Client: The target is a ferredoxin from Hyphomicrobiales, with this sequence: MPTIVFIEPNGRSQPVDAPPGMTLMDAAVDCEIDGIIGACAGSCSCGTCHVYIDEPWLSRLPKRSREEDDKLDEVAAEVKRSSRMACRIMLTPQLDGMVVRVPPTQG

The starting nanobody, numbered sequentially along its chain, is: EVQLVESGGGVVQPGGSLRLSCVASRIDFSANNWAWYRQTPGNQRDWLATITSEGTTWYADSVKGRFTVSRDNAKNTVYLQMNSLRPEDTALYYCRDLNNRYWGQGTLVTVSS

A model of the two together, with the target as the first chain:
């Protein structure tokens, strides 16, 4: 079962254990991680699950889809090379230890 | 209304087999990822197995090689085939919709001689 380390906007580190097959957004919401709202229930339609993914995990993730790229154009916080929509990241055992930074705003 | 109903639990001898079913109603079943968990008294629910909408599976080490998760999208059903059962497999077994975080009511499995 992978462990994901969320860094909340205030700098607090929160390790979360989640089953493989759960999205990163759902794991964050299930554990009430500050700053991840998940208003669109994983449909990737509202931009409320924007996160920054640390290396080396960022390079190991599947390529962003066109749909994800389009939604990143709508997020409230700065879009960086490390930006992903958490609803588009399925957790797998290979993502154990992944560091995920929560942006200061969602939207 | 959305409901998840587990069934197939019962009493079985060590080394025996059971097949659990989880029937989902009024959910977009085929698009979702599904998991099985179990819980013993005084403990948190333990993840056992996942099956994705595309058919990918993962298992906890404690059940790998003995349990098999499968799905039948036409019947909105997730199965857990449990073989080579051991007394430590005695628990309340739950299915879970990982995309919407719904839980079923649980079905009891007792492994004892």
């Amino acid at each position: 079962m992978p462990t994901i380390v969320f860094i909340e906007p205030n700098g607090r580190s929160q390790p979360v254990d989640a089953p493989p097959g759960m999205t990163l957004m759902d794991a964050a919401v299930d554990c009430e991680i500050d700053g991840i709202i998940g208003a669109c229930a994983g449909s990737c339609s509202c931009g409320t699950c924007h996160v920054y993914i640390d290396e080396p995990w960022l390079s190991r993730l599947p390529k962003r889809s066109r749909e994800e790229d389009d939604k990143l154009d709508e997020v409230a916080a700065e879009v960086k090379r490390s930006s992903r929509m958490a609803c588009r990241i399925m957790l797998t055992p290979q993502l154990d230890g992944m560091v995920v930074r929560v942006p200061p705003t969602q939207g | 209304e959305v409901q998840l109903v587990e069934s197939g639990g019962g009493v079985v001898q060590p080394g025996g087999s059971l097949r659990l079913s989880c029937v989902a109603s009024r959910i977009d079943f085929s698009a979702n990822n599904w998991a099985w968990y179990r819980q013993t008294p005084g403990n948190q629910r333990d993840w056992l197995a996942t099956i994705t909408s595309e058919g990918t599976t993962w298992y906890a080490d404690s059940v790998k090689g003995r349990f098999t998760v499968s799905r039948d999208n036409a019947k909105n059903t997730v199965y857990l085939q449990m073989n080579s059962l051991r007394p430590e497999d005695t628990a309340l077994y739950y299915c879970r919709d990982l995309n919407n975080r719904y839980w079923g009511q649980g079905t009891l499995v007792t492994v004892s001689s």

Consultant: Every structure and binding outcome here comes from computation, and nothing is measured.

Client: What happens with phenylalanine in place of the binder's Thr50 and tyrosine in place of its Leu98?

Consultant: The pair is predicted to be strongly deleterious. Thr50, in CDR2, hydrogen-bonds to the backbone of the target's Pro20, while Leu98, in CDR3, rests against its Gly21 and Met22. The variant has no reliable placement. Phenylalanine cannot make that hydrogen bond, and either ring might crowd this target loop.

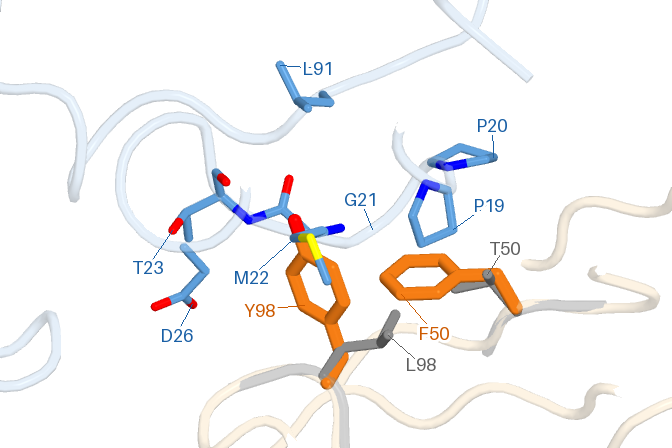
Phenylalanine in place of Thr50 and tyrosine in place of Leu98 near the target's Pro20, Gly21 and Met22, with old side chains gray, new ones orange and target residues blue. Here and below, any dashes link polar atoms that lie close in one sampled model; a bond that most other predictions lack is treated as absent in the text.

Client: How about glutamine in place of Arg101 in CDR3?

Consultant: That is predicted to be neutral, and the baseline stays. Arg101 lies against the target's Val29 and forms a salt bridge with its Asp30, whereas glutamine hydrogen-bonds to its Asp26. The binder's Arg96 also loses its bridge to Asp30, so pairing with that particular acid seems replaceable.

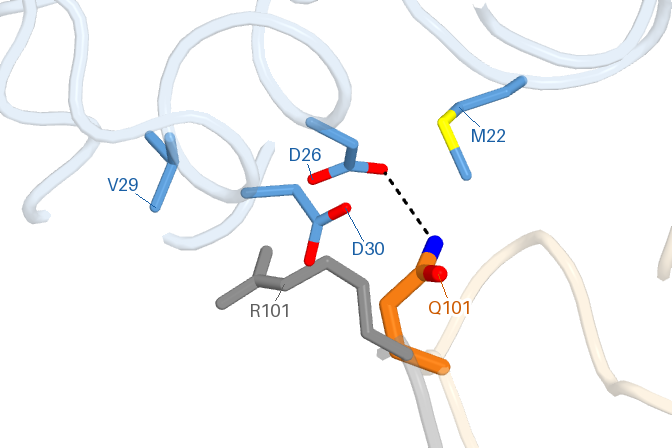
Glutamine in place of Arg101, with the target's Asp26, Val29 and Asp30.

Client: And tyrosine in place of Leu98 on its own?

Consultant: It ranks lower than the baseline. Tyrosine covers the target's Gly21 and Met22 as leucine does, while the binder's Arg101 shifts its packing from Asp30 to Asp26. The ring finds no new partner. The loss is milder than in the first round, suggesting that Phe50 adds harm there.

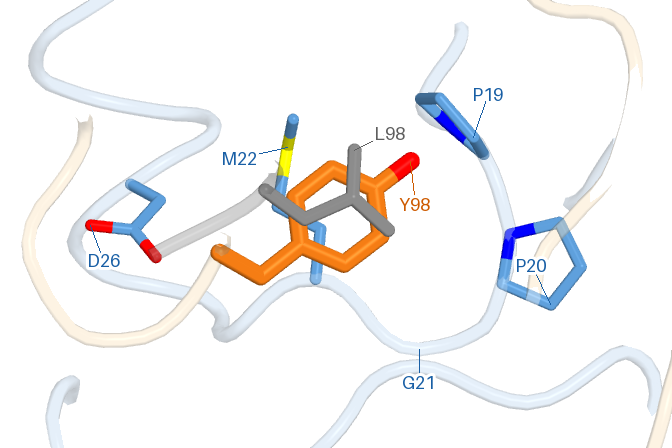
Tyrosine in place of Leu98, with the target's Gly21 and Met22.

Client: What does phenylalanine in place of Thr52 in CDR2 do?

Consultant: It brings a large predicted loss. Threonine only grazes the target's Met90, whereas the ring presses against Pro20, Gly21 and Met90. The binder's Trp58 loses its contact with the target's Thr92. The added bulk may disturb the neighboring fit, so more contact need not mean a better design.

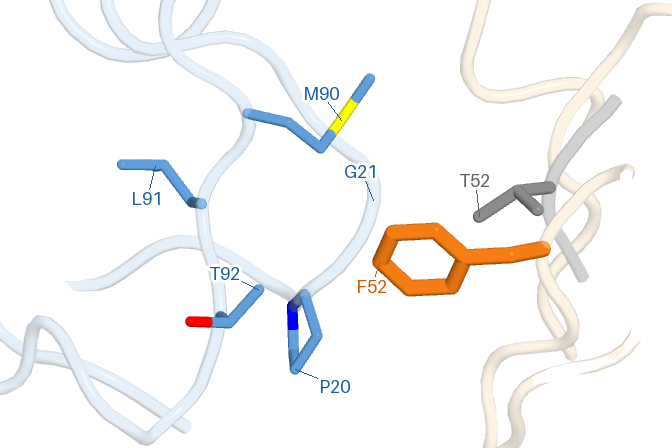
Phenylalanine in place of Thr52, with the target's Pro20, Gly21 and Met90.

Client: Suppose CDR3 has lysine in place of Arg96 and glycine in place of Arg101.

Consultant: That scores below the baseline. Both arginines form salt bridges with the target's Asp30. Lys96 merely brushes Met22 and Asp30, and Gly101 makes no lasting contact. Unlike glutamine at 101, this pair offers no replacement hydrogen bond, which may matter, though neither mutation can be blamed alone.

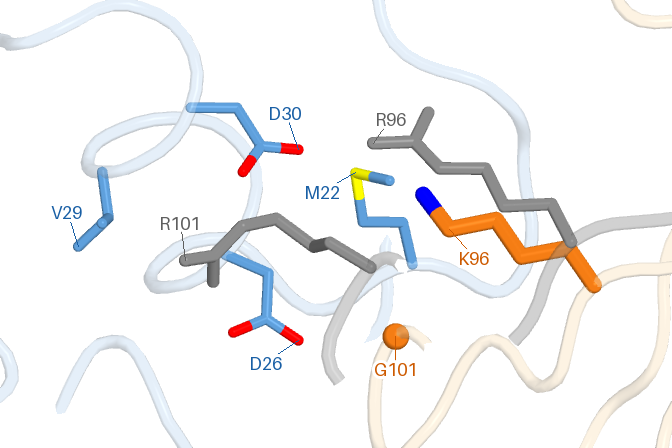
Lysine in place of Arg96 and glycine in place of Arg101, with the target's Met22, Val29 and Asp30.

Client: What about methionine in place of Thr52 with asparagine in place of Arg96?

Consultant: Together they are predicted to be harmful. Met52 gains firmer contact with the target's Met90, but the short, uncharged Asn96 has no stable partner. The binder shifts, and neither position 96 nor Arg101 still pairs with the target's Asp30. The added hydrophobic contact apparently does not compensate.

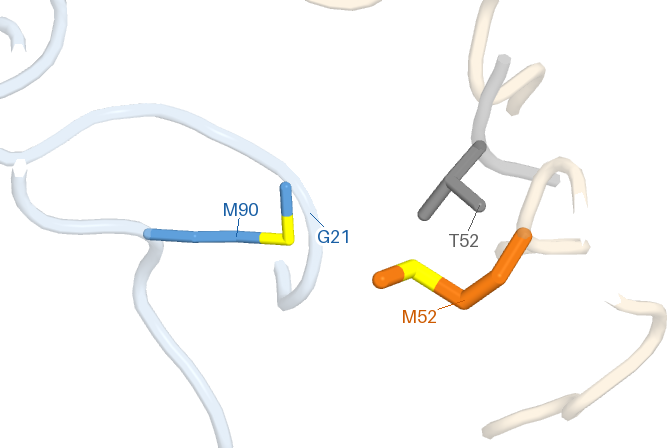
Methionine in place of Thr52, with the target's Gly21 and Met90.

Client: And serine in place of Leu98 with glutamine in place of Asn99?

Consultant: This ranks far lower. In the baseline, Leu98 covers the target's Gly21 and Met22, and Asn99 lightly touches its Asp26. The variant's position is too uncertain to assign contacts. Serine gives up leucine's nonpolar surface, a plausible cost, but the longer glutamine could also contribute.

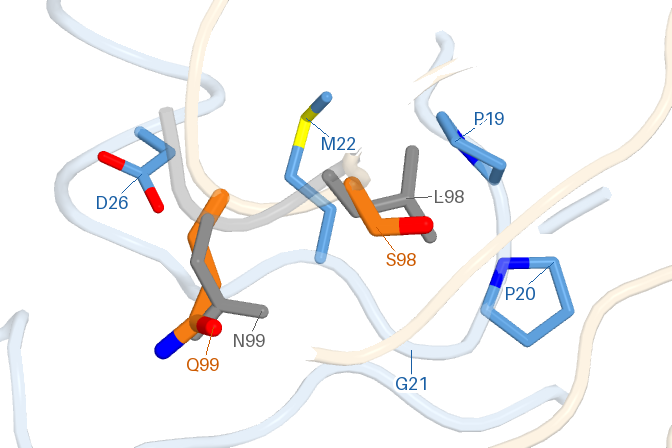
Serine in place of Leu98 and glutamine in place of Asn99, with the target's Gly21, Met22 and Asp26.

Client: How does proline in place of Leu98 fare?

Consultant: It is a predicted loss. Proline keeps contact with the target's Gly21 and Met22, but the binder's Thr50 stops packing against Pro20, and its Arg96 loses the bridge to Asp30. Proline restricts the backbone, so it may bend CDR3 in a way that loosens other contacts.

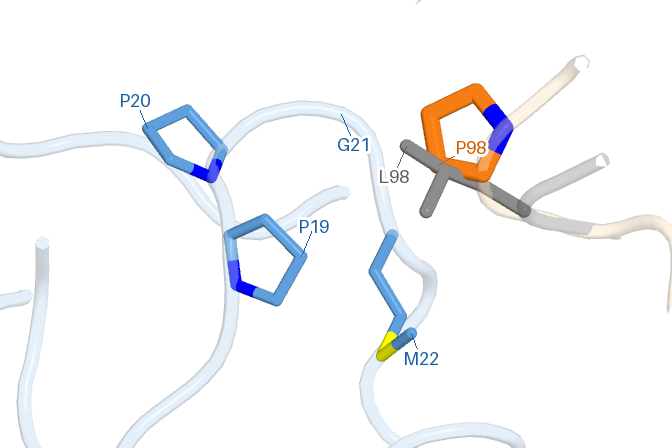
Proline in place of Leu98, with the target's Pro20, Gly21 and Met22.

Client: What about lysine in place of Leu98?

Consultant: It is predicted to be beneficial and becomes the baseline. Lysine gives up the target's Gly21, keeps Met22 and reaches Thr23 and Met90. The binder's Ala35 now meets Met22, and its Thr50 and Trp58 settle against Gly21, although Trp58 leaves Thr92. Lysine forms no salt bridge, so its slender, flexible chain may be what allows this closer fit.

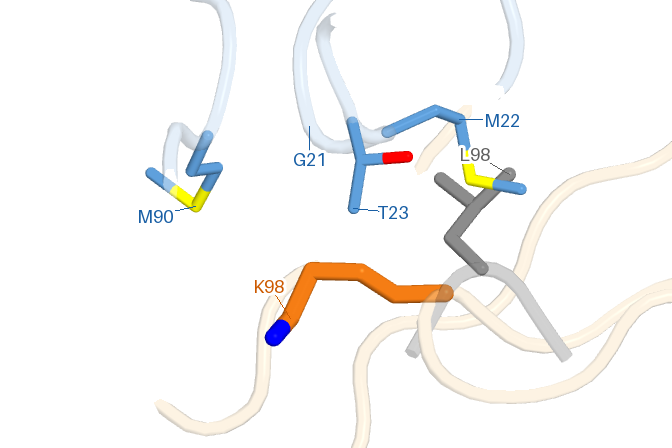
Lysine in place of Leu98, with the target's Gly21, Met22, Thr23 and Met90.

Client: With Lys98 kept, what follows from lysine in place of Arg96 and tyrosine in place of Asp97?

Consultant: The pair scores above the baseline, and both mutations carry forward. Arg96 now pairs with the target's Asp26, and lysine keeps that bridge while also lying against Met22. Tyr97, like the aspartate, hardly contacts the target. The binder's Asn99 gains a hydrogen bond to Thr23 and contact with Met25, though Arg101 loses its own Asp26 bridge and Lys98 leaves Met90. Removing a negative charge near an acidic surface may help, but credit belongs to the pair.

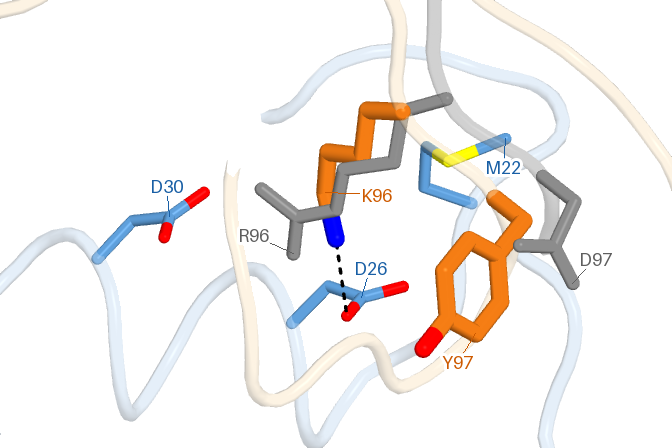
Lysine in place of Arg96 and tyrosine in place of Asp97, with the target's Met22, Asp26 and Asp30.

Client: On that baseline, what about arginine in place of Lys98 and leucine in place of Asn99?

Consultant: They are predicted to be very harmful. Asn99 hydrogen-bonds to the target's Thr23 and the backbone of its Cys87, which leucine's side chain cannot do. The binder shifts, putting Leu99 against the target's Pro19, Met22 and Asp26. Arg98 makes only glancing contacts, and the binder's Ala35 and Lys96 come away from Met22. Either mutation could be responsible.

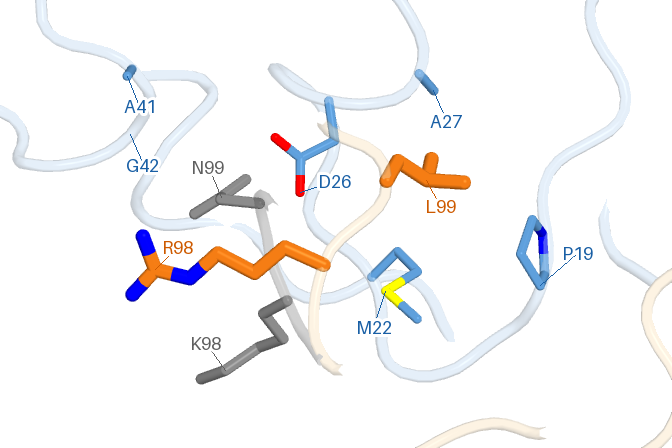
Arginine in place of Lys98 and leucine in place of Asn99, with the target's Pro19, Met22, Asp26 and Gly42.

Client: And methionine in place of Asn100 in CDR3?

Consultant: That scores far below the baseline and leaves no dependable binding position. Asn100 only skims the target's Asp26, so its contacts do not explain the result. It may help shape the loop.

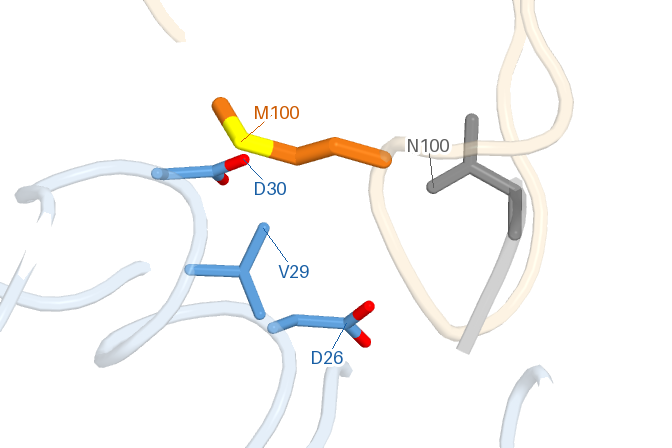
Methionine in place of Asn100, with the target's Asp26, Val29 and Asp30.

Client: What does glycine in place of Asn99 do?

Consultant: It gives a large predicted loss. Glycine keeps the backbone hydrogen bond to the target's Asp26, but loses the bonds to Thr23 and Cys87 and the snug fit beside Met25 and Gly42. This single mutation points to the asparagine side chain as an anchor.

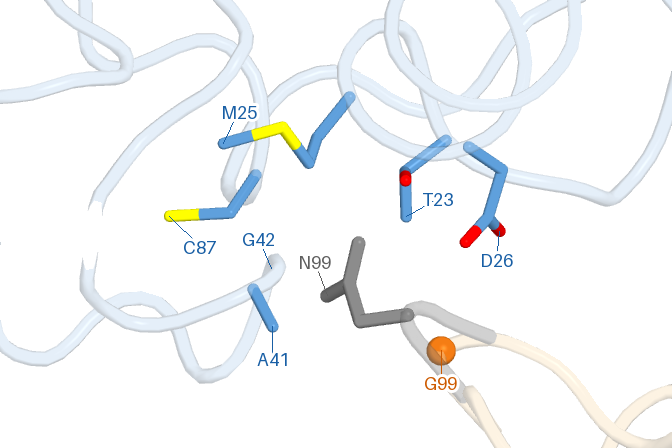
Glycine in place of Asn99, with the target's Thr23, Met25, Asp26, Gly42 and Cys87.

Client: How about phenylalanine in place of Asn33 in CDR1?

Consultant: It ranks much lower, with no trustworthy arrangement of the complex. Asn33 hydrogen-bonds to the backbone of the target's Gly21. An exposed backbone suits a small polar partner, and phenylalanine probably fails by adding bulk while removing the bond.

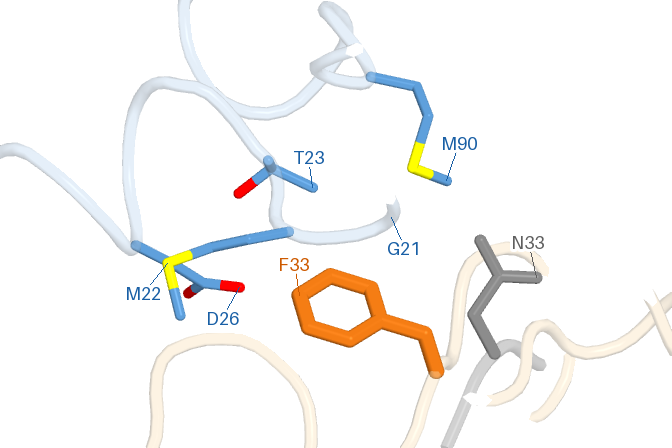
Phenylalanine in place of Asn33, with the target's Gly21, Met22 and Thr23.

Client: And glutamine in place of Trp58 in CDR2?

Consultant: That is predicted to be severely deleterious. Trp58 lies across the target's Pro20, Gly21 and Pro93, and the variant cannot be placed reliably. Proline rings stack well against aromatic faces, and glutamine probably cannot replace that broad, flat surface.

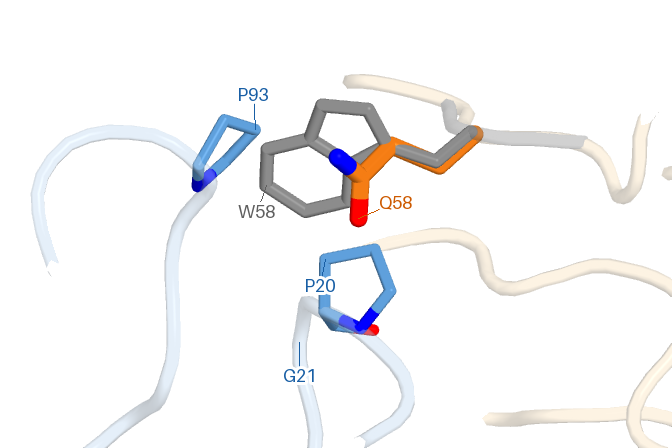
Glutamine in place of Trp58, with the target's Pro20, Gly21 and Pro93.

Client: What about valine in place of Trp34 with arginine in place of Asn99?

Consultant: The combination scores well below the baseline, and how it would dock is unclear. Trp34, in CDR1, scarcely meets the target's Met22 but may support the nanobody's fold. Arginine may be too long for Asn99's niche by the target's Thr23 and Cys87. Their effects cannot be separated.

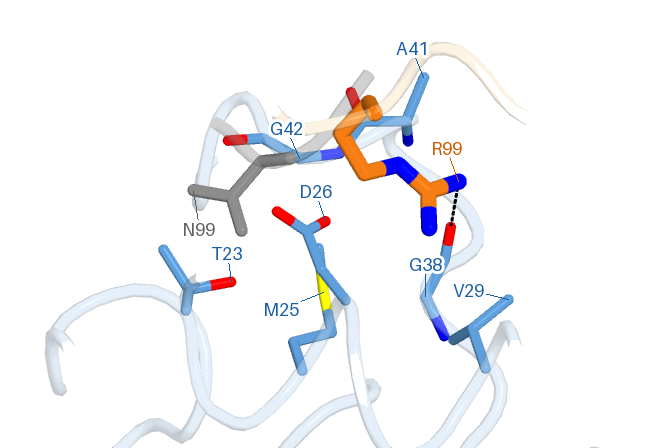
Arginine in place of Asn99, with the target's Thr23, Met25, Asp26 and Gly42.

Client: And aspartate in place of Asn100?

Consultant: A large predicted loss follows, with no settled placement. Aspartate is about asparagine's size, but puts a negative charge near the target's Asp26. Repulsion is possible, yet uncharged methionine also fares badly here, so loop shape may matter too.

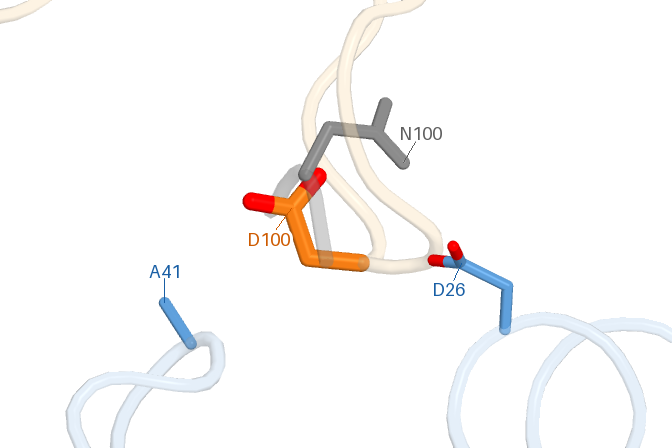
Aspartate in place of Asn100, with the target's Asp26 and Ala41.

Client: What happens with serine in place of Lys96?

Consultant: It is predicted to be highly harmful, and no convincing complex emerges. Lys96 runs along the target's Met22 and forms a salt bridge with its Asp26. Serine lacks both the reach and the charge, which likely explains the loss.

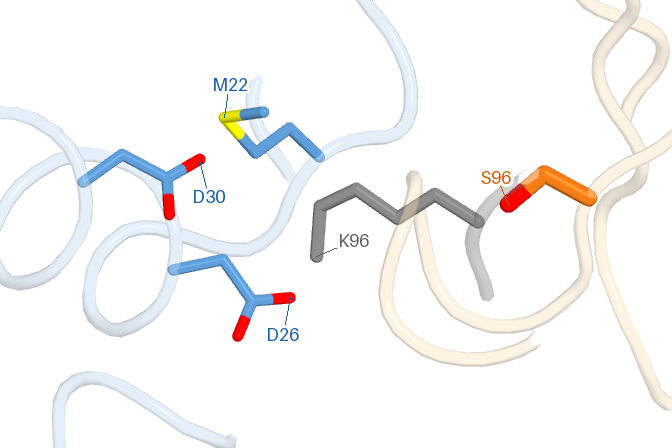
Serine in place of Lys96, with the target's Met22, Asp26 and Asp30.

Client: Which design comes out best overall?

Consultant: The one carrying Lys96, Tyr97 and Lys98 ranks far higher than the start, and its interface is predicted with confidence. Its sequence is: EVQLVESGGGVVQPGGSLRLSCVASRIDFSANNWAWYRQTPGNQRDWLATITSEGTTWYADSVKGRFTVSRDNAKNTVYLQMNSLRPEDTALYYCKYKNNRYWGQGTLVTVSS

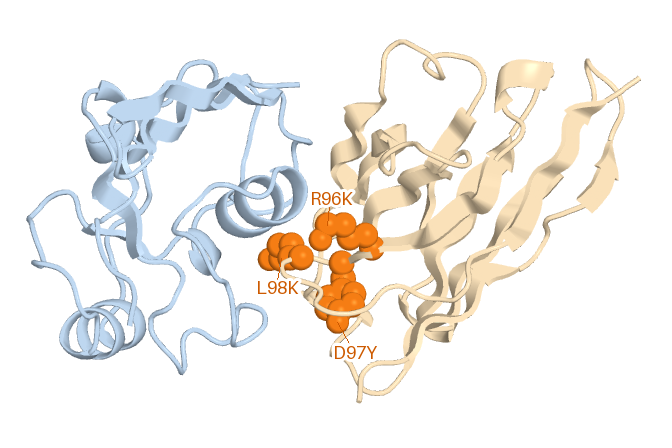
The whole final complex, with the target pale blue, the binder pale orange and the side chains that differ from the start as orange spheres.

Client: So what does this target want from a binder?

Consultant: The predictions favor a close fit around the target's loop from Pro19 to Thr23. The binder's Trp58 supplies an aromatic face for the prolines, joined by the framework's Tyr37 and Trp47, which no round alters. Small polar side chains, Asn33 and Thr50, bond to that loop's backbone.

In CDR3, they favor a long, positive side chain at 96 for the target's Met22 and Asp26, with Tyr97 alongside, and lysine at 98 against Met22 and Thr23. Asparagine is preferred at 99, bonding to Thr23 and Cys87, and at 100, for less clear reasons. Pairing with the target's Asp30 appears dispensable.

They disfavor bulky rings at binder positions 33, 52 and 98, and probably 50, as well as proline at 98, a short uncharged residue at 96, and losing the side chain of Trp58 or Asn99.